# Interface mutations in a minibinder against a Thermobifida DUF3291 protein

The target was a DUF3291 domain-containing protein from Thermobifida.

Target sequence: MSTPLLHGPPRDTDTPFSVEGLRSDADLPPVLAAVQSISLPDGPSEALDGLVDALSRRAADHPGLVRAADAVTVAGGAVLLVTLWESIADLRAFVLDSGADTRSWRARTGLTPVSERALWWTCRQGTPDPAEARSRLARLRADGPGPHAFTLRSPVPPPR

Starting minibinder sequence: MSERLRRYREVEREMRELEREMERHFRAILRAFLASGDSSPRSLENFIFNNLESFFVEYEHLQRQLRALERELQ

A model of the two together, with the target as the first chain:
């Protein structure tokens, strides 16, 4: 059988497979959270609906996706897409594949979207909080990549 | 041989198209930053590189394809 993934010699509780092993999200193995914030400086934010739908459909079918939150429009018209992934490589492959969606949408609309992405590791696998996602983006912009928020070009390994 | 050369030229064309796309996006990125009201040079730098990240990911992928085709043509 496969090697246990979560256990080392020093621990103070039972394994994560016990009835009490999942007492909090902090006990779960980490997954990669990613937020993409998309805005449209040269048009109405509603024009993004087609792009958001295309990206959401591709993510839903993409290998390594753990969870995708519903798109959320925030003040100012930006749309947040938050996804959870098994690995950085899975997210990178999605980004490569989704380039065609963005190009097709731009060809149809003539508009140019502006996009930011922030990555962080989380042990929480429930629906991500849009407020946290915005905070991670803001920290990335102010401080640059680090453990708090990073990028595909400056990846941070999972904790532990 | 000629099929690999055709693919090589196709990848080169895609790279040039991506470069022009990045240039067009750069102007939109600057406008978005200025509209945000943030004037910090550090924030501007981080914002620009973040917005260009997917282009860099695609560009690196195309570069790897081009180098692989170059080796096949040798």
């Amino acid at each position: 059988m496969s090697t246990p993934l979560l256990h080392g010699p020093p621990r103070d509780t039972d394994t994560p497979f016990s009835v009490e092993g999942l007492r909090s999200d902090a006990d779960l193995p980490p997954v990669l959270a990613a937020v993409q914030s998309i805005s449209l400086p040269d048009g109405p934010s509603e024009a993004l609906d087609g792009l958001v739908d295309a990206l959401s459909r591709r993510a839903a079918d993409h290998p390594g996706l753990v969870r995708a939150a519903d798109a959320v429009t925030v003040a100012g018209g930006a749309v947040l897409l938050v996804t959870l992934w098994e690995s950085i490589a899975d997210l990178r492959a999605f980004v490569l594949d989704s380039g065609a969606d963005t190009r097709s949408w731009r060809a149809r609309t003539g508009l140019t979207p502006v996009s930011e992405r922030a990555l962080w590791w989380t042990c929480r696998q429930g629906t991500p909080d849009p407020a946290e996602a915005r905070s991670r983006l803001a920290r990335l912009r102010a401080d640059g990549p680090g453990p708090h928020a990073f990028t595909l070009r400056s990846p941070v390994p999972p904790p532990r | 041989m000629s099929e690999r050369l055709r693919r090589y030229r196709e990848v080169e064309r895609e790279m040039r198209e991506l470069e022009r796309e990045m240039e067009r996006h750069f102007r939109a990125i600057l406008r978005a930053f200025l509209a945000s009201g943030d004037s910090s040079p550090r924030s501007l730098e981080n914002f620009i590189f973040n917005n260009l990240e997917s282009f860099f990911v695609e560009y690196e992928h195309l570069q790897r394809q081009l180098r692989a085709l170059e080796r096949e043509l040798q």

All structures and binding outcomes described here were predicted, and none rests on an affinity measurement.

## The target loops around R153 and R141

The first candidate combined E21Q in binder helix 1 with E53W and F56I in helix 2, and its predicted binding was far weaker than that of the starting sequence. Binder E21 had formed a salt bridge with target R106, and F56 had rested against target R153. Binder E53 had hydrogen-bonded to target T151 and the backbone of L152 and R153. The mutant could not be placed reliably on the target. Removing two carboxylates from an arginine-rich surface was a plausible cause, although the mutations could not be judged separately.

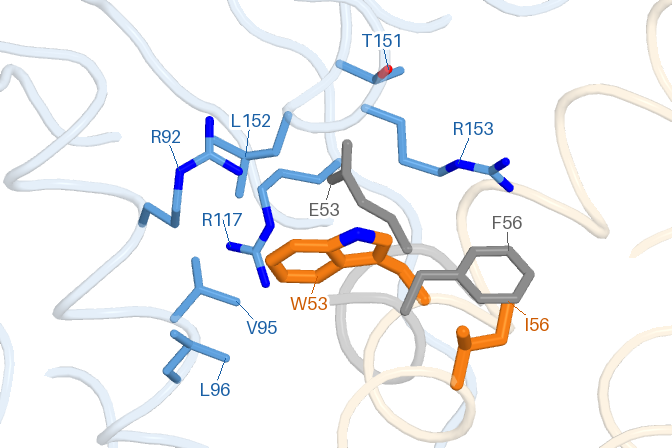
Binder mutations E53W and F56I near target T151, L152 and R153, with old side chains in gray, new ones in orange and target residues in blue. Throughout, dashed lines are the polar contacts of just the one model drawn; only those that persist from model to model count as bonds in the text.

R42K, S43G and F56V, all in helix 2, together had a negative predicted effect. Binder R42 had hydrogen-bonded to the backbone of target D143, and S43 had lain against target R141, whereas their replacements only grazed this region. V56 kept the contact with target R153. The looser fit, or glycine's tendency to destabilize a helix, may have been responsible.

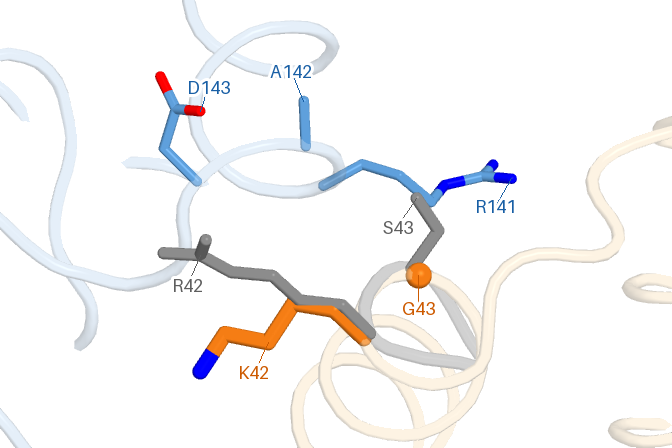
R42K and S43G beside target R141, A142 and D143.

Made alone, R42K left predicted binding about the same, and the parent sequence was retained. Lysine now reproduced arginine's hydrogen bond to the backbone of target D143. The preceding loss therefore probably involved S43G, F56V or the combination.

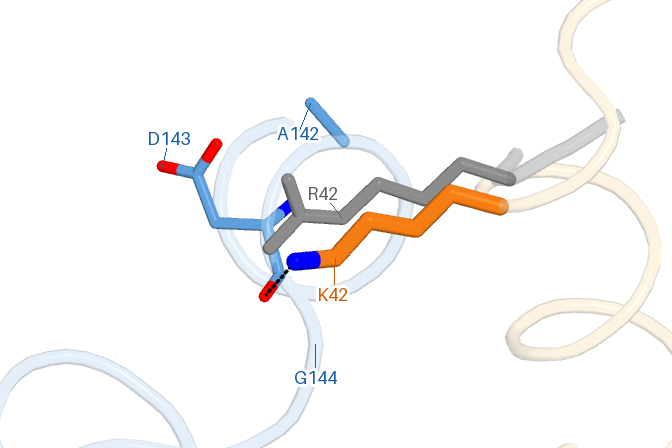
R42K beside target A142, D143 and G144.

A candidate carrying E21L, F47Y and E60W was predicted to bind far more weakly. Binder Y47 gained a hydrogen bond to target E116 but lost phenylalanine's contact with R141, and neither L21 nor W60 engaged the target consistently. The salt bridge from position 21 to target R106 disappeared, as did the bond from binder E53 to the backbone of target R153. These losses may have outweighed the new hydrogen bond.

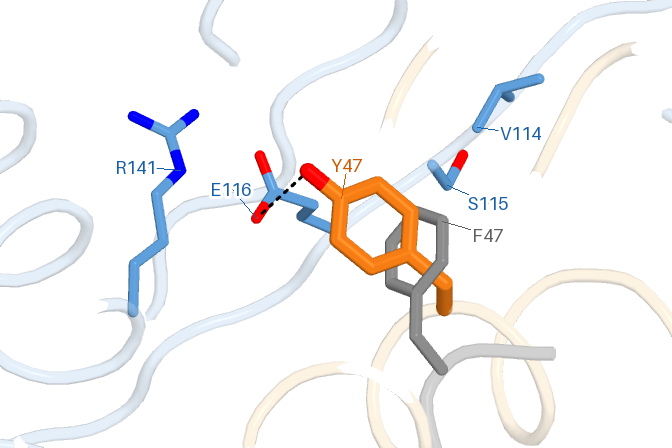
F47Y near target V114, S115, E116 and R141, with the old binder superimposed on the new pose.

## The target strand from V114 to R117 and its surroundings

The predicted effect of S54D, in helix 2, was positive. Serine had only brushed target V95, whereas aspartate packed against it and formed a salt bridge with target R117. A short acidic side chain appeared well suited to reach this arginine, even though binder F47, N50 and N51 each lost some packing along the strand. This candidate became the parent sequence.

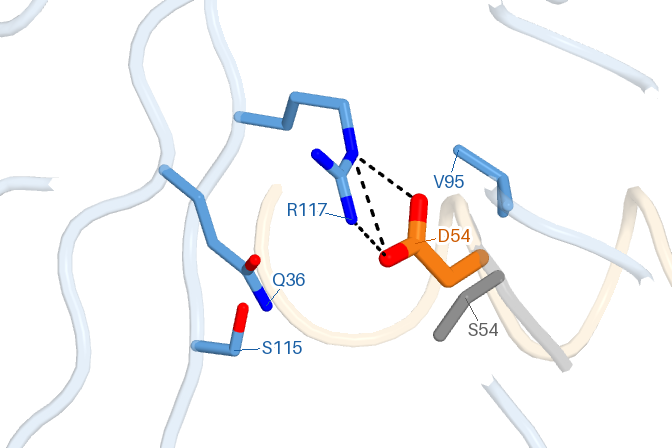
S54D among target Q36, V95, S115 and R117.

F47M made little difference to predicted binding and was not kept. Binder F47 had touched both E116 and R141 of the target, while methionine retained only R141. A flexible hydrophobic side chain thus seemed an adequate substitute for the ring.

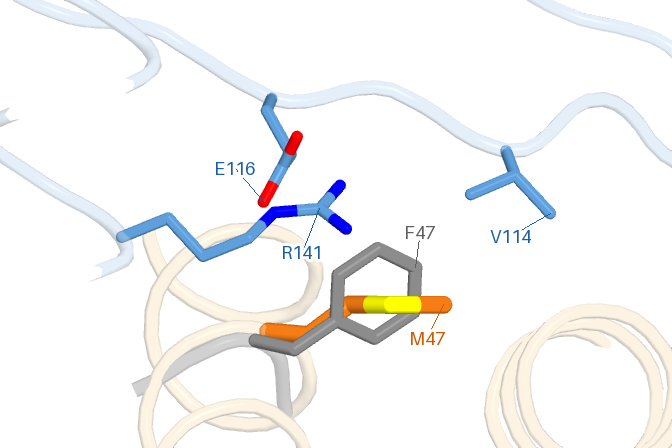
F47M near target V114, E116 and R141.

With N51A, predicted binding was stronger. Asparagine had hydrogen-bonded to the backbone of target S115, while alanine made only marginal contact with V114 and S115, so the local contacts did not explain the gain. Alanine's preference for helices may have contributed, as may a new hydrogen bond between binder S36 and target R141. N51A joined S54D in the parent sequence.

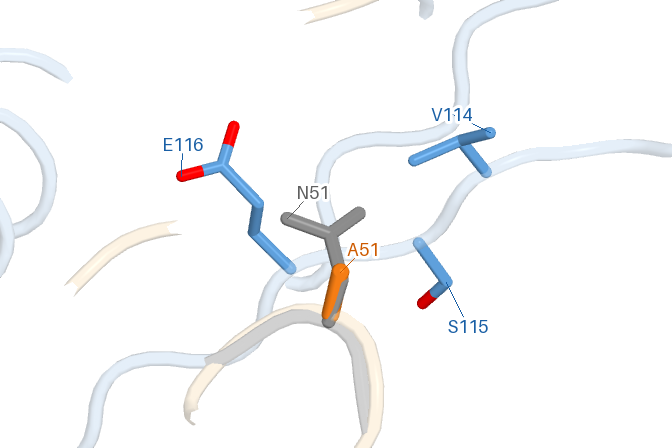
N51A opposite target V114, S115 and E116.

S43R had a neutral predicted effect and was not adopted. The longer side chain lay against target A142 in place of R141. Binder N50 gained contacts with target E116 and L140 while binder S36 lost its hydrogen bond, changes that may have offset one another.

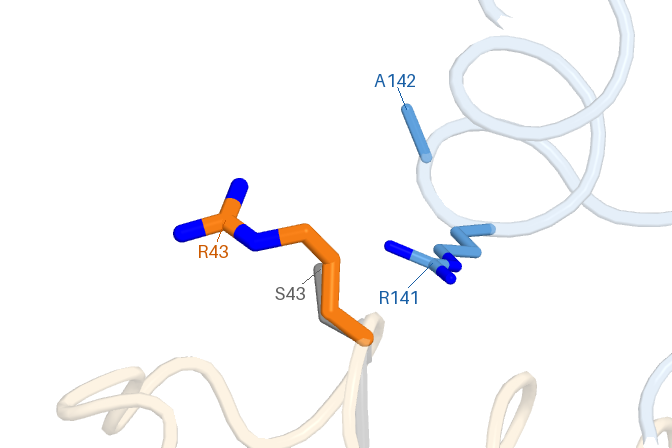
S43R beside target R141 and A142.

## The basic patches at target R106 and R153

The helix 1 mutations E21D, R24H and H25D together left predicted binding essentially unchanged. Both aspartates formed salt bridges with target R106, and H24 removed a positive charge from its vicinity. Any benefit may have been cancelled by the loss of the salt bridge between binder E53 and target R153. The parent sequence stayed as it was.

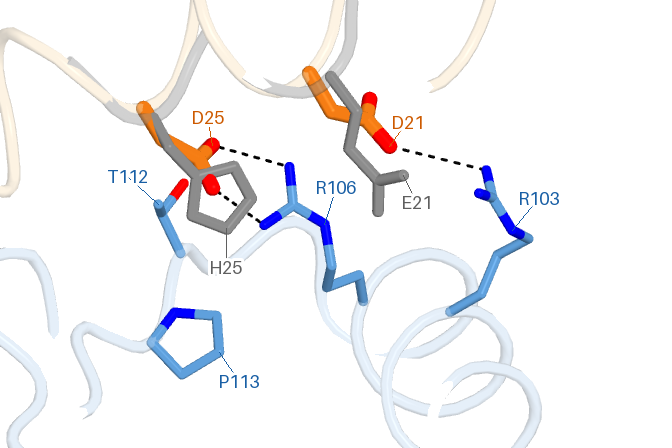
H25D and E21D near target R103, R106, T112 and P113.

The F56K candidate was predicted to bind about as tightly as the parent sequence and was set aside. Lysine still lay along target R153, despite their like charges. Its aliphatic stem probably supplied enough of the packing that the ring had provided.

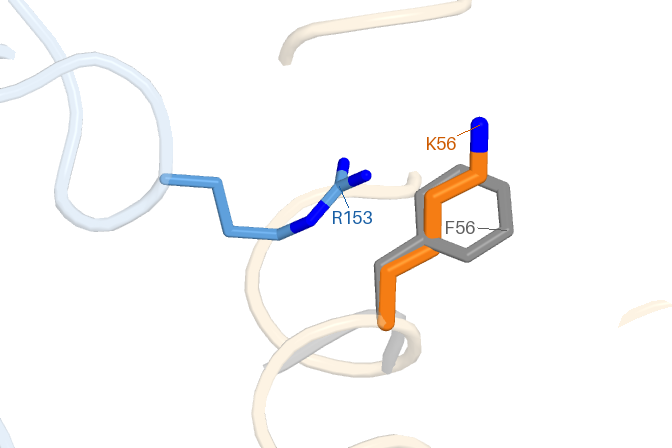
F56K beside target R153.

H25W gave weaker predicted binding. Tryptophan touched the same target residues as histidine, R106 and T112. Elsewhere, binder E21 and E58 lost their packing against target R103 and L96, respectively, and binder E53 lost its salt bridge. The larger ring may have shifted the binder enough to disturb these contacts.

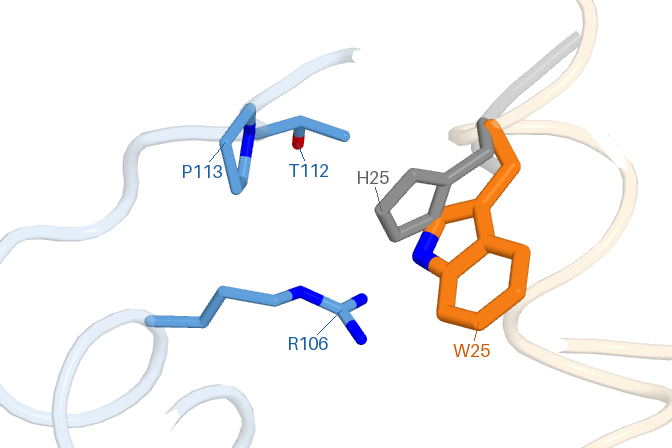
H25W near target R106, T112 and P113.

For E53Y, the predicted effect was negative. Tyrosine hydrogen-bonded to target R92 and rested against L152 and R153, but it gave up glutamate's hydrogen bonds to the target T151–R153 loop and the salt bridge with R153. A carboxylate can accept several hydrogen bonds while pairing with arginine, a role that a neutral phenol probably could not fill.

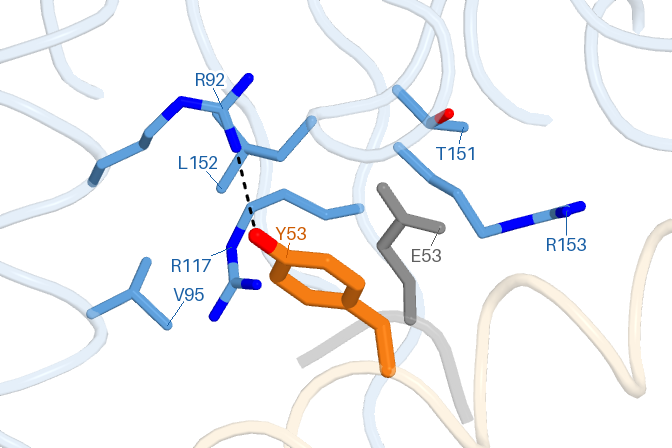
E53Y among target R92, T151, L152 and R153.

## The surface around target R141

N50R, in helix 2, produced no appreciable change in predicted binding and was not carried forward. Arginine exchanged asparagine's hydrogen bond to the backbone of target R117 for a salt bridge with E116 and packing against L140 and R141. However, it brought a positive charge close to target R141, and binder S36, S43 and N46 each lost an interaction with that residue. The trade appeared roughly even.

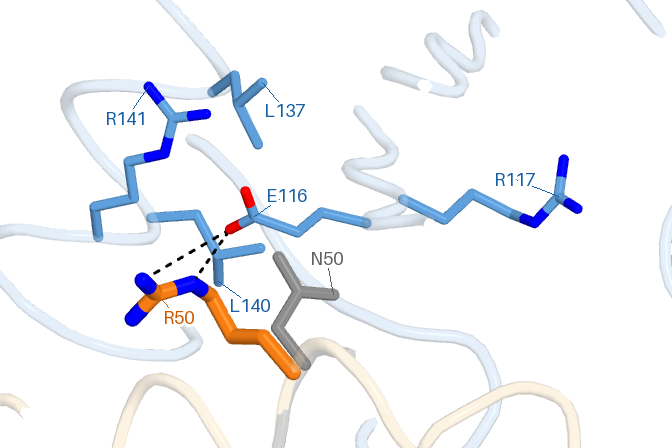
N50R near target E116, R117, L140 and R141.

Predicted binding held steady with F33S, in helix 1, and the parent sequence was kept. Phenylalanine had scarcely reached target R141, and serine made no persistent contact. Although some interactions rearranged elsewhere, this position seemed to contribute little to the interface.

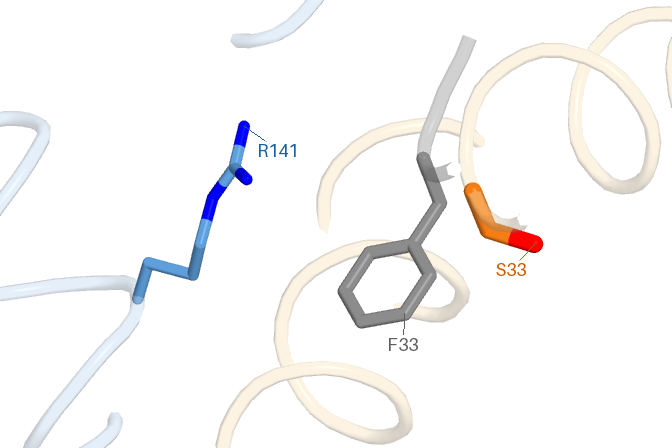
F33S near target R141.

## Packing at target L96, T112 and the T151–R153 loop

The candidate with L18V, R42E and V57A was predicted to bind more weakly. Binder position 18 had no stable target contact with either side chain, and position 42 had only faint ones. Binder V57, however, had nestled against target L96, L152 and R153, whereas alanine hardly reached L96. Binder E53 also lost its salt bridge and its hydrogen bond to target T151. Reduced hydrophobic packing at position 57 was a likely explanation, although no candidate isolated it.

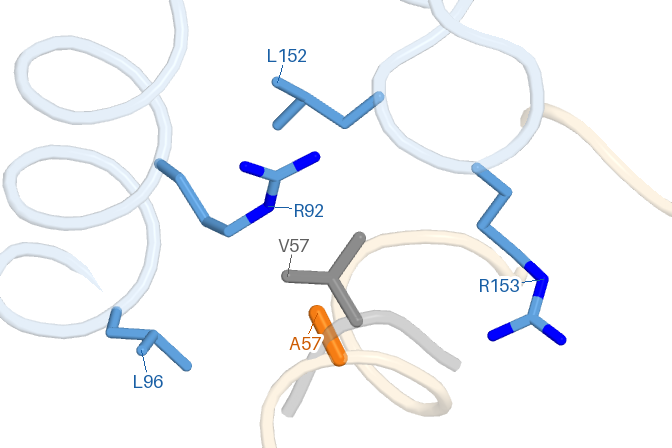
V57A among target R92, L96, L152 and R153.

Combining R24H, A28V and S43R made predicted binding stronger. Binder R24 had sat close to the like charge of target R106, whereas H24 packed against target T112 and hydrogen-bonded to it. V28 offered the same threonine a larger nonpolar surface than alanine had, and R43 maintained contact with target R141. S43R had been neutral alone and R24H had appeared in a neutral combination, so the gain could not be assigned to one mutation. All three entered the parent sequence.

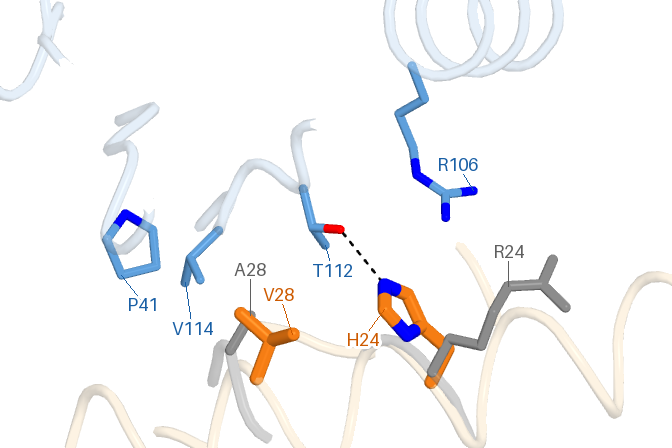
A28V and R24H near target P41, R106, T112 and V114.

E53P had a large negative predicted effect. Proline remained against target T151, L152 and R153 but formed neither glutamate's hydrogen bonds nor its salt bridge. As with tyrosine, the missing carboxylate probably mattered, and distortion of helix 2 by proline may explain why this loss was greater.

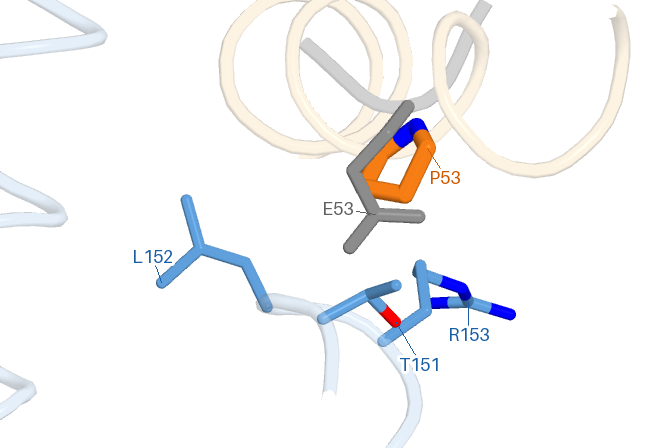
E53P beside target T151, L152 and R153.

## The interface as a whole

The best design carried R24H, A28V, S43R, N51A and S54D. It was predicted to bind far more tightly than the starting sequence, and its interface was modelled with confidence.

Final sequence: MSERLRRYREVEREMRELEREMEHHFRVILRAFLASGDSSPRRLENFIFNALEDFFVEYEHLQRQLRALERELQ

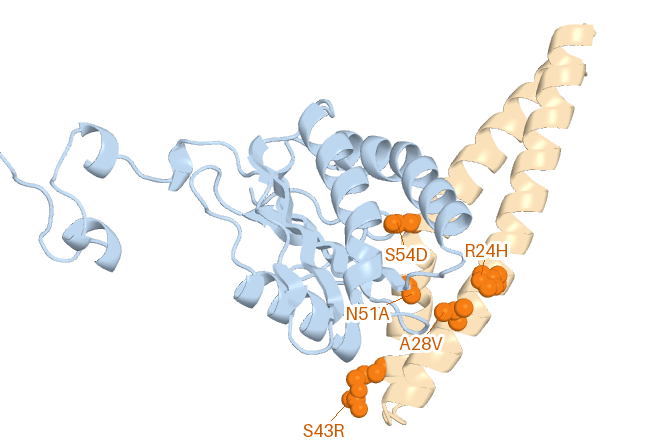
The final complex, with the target in pale blue, the binder in pale orange and side chains that differ from the start as orange spheres.

The predictions favored acidic binder residues facing the target's arginines. The clearest evidence was for glutamate at position 53, bonded to the target T151–R153 loop, and aspartate at 54, paired with target R117. In the final model, binder E21 also paired with target R103 and R106, E58 with target R103, and E60 with target R153, although these were not tested individually. Binder N46 and N50 supplied hydrogen bonds to the target backbone.

Around these polar contacts, the predictions favored alanine at binder position 51 and, on the evidence of combined mutations, valine at 57 against target L96, with histidine at 24 and valine at 28 against target T112. Binder positions 33, 42, 43, 47, 50 and 56 tolerated the single substitutions tried. The predictions argued against tryptophan at 25 and, less certainly, against glycine at 43, a smaller side chain at 57 or an uncharged one at 21. Most consistently, they disfavored replacing the glutamate at 53.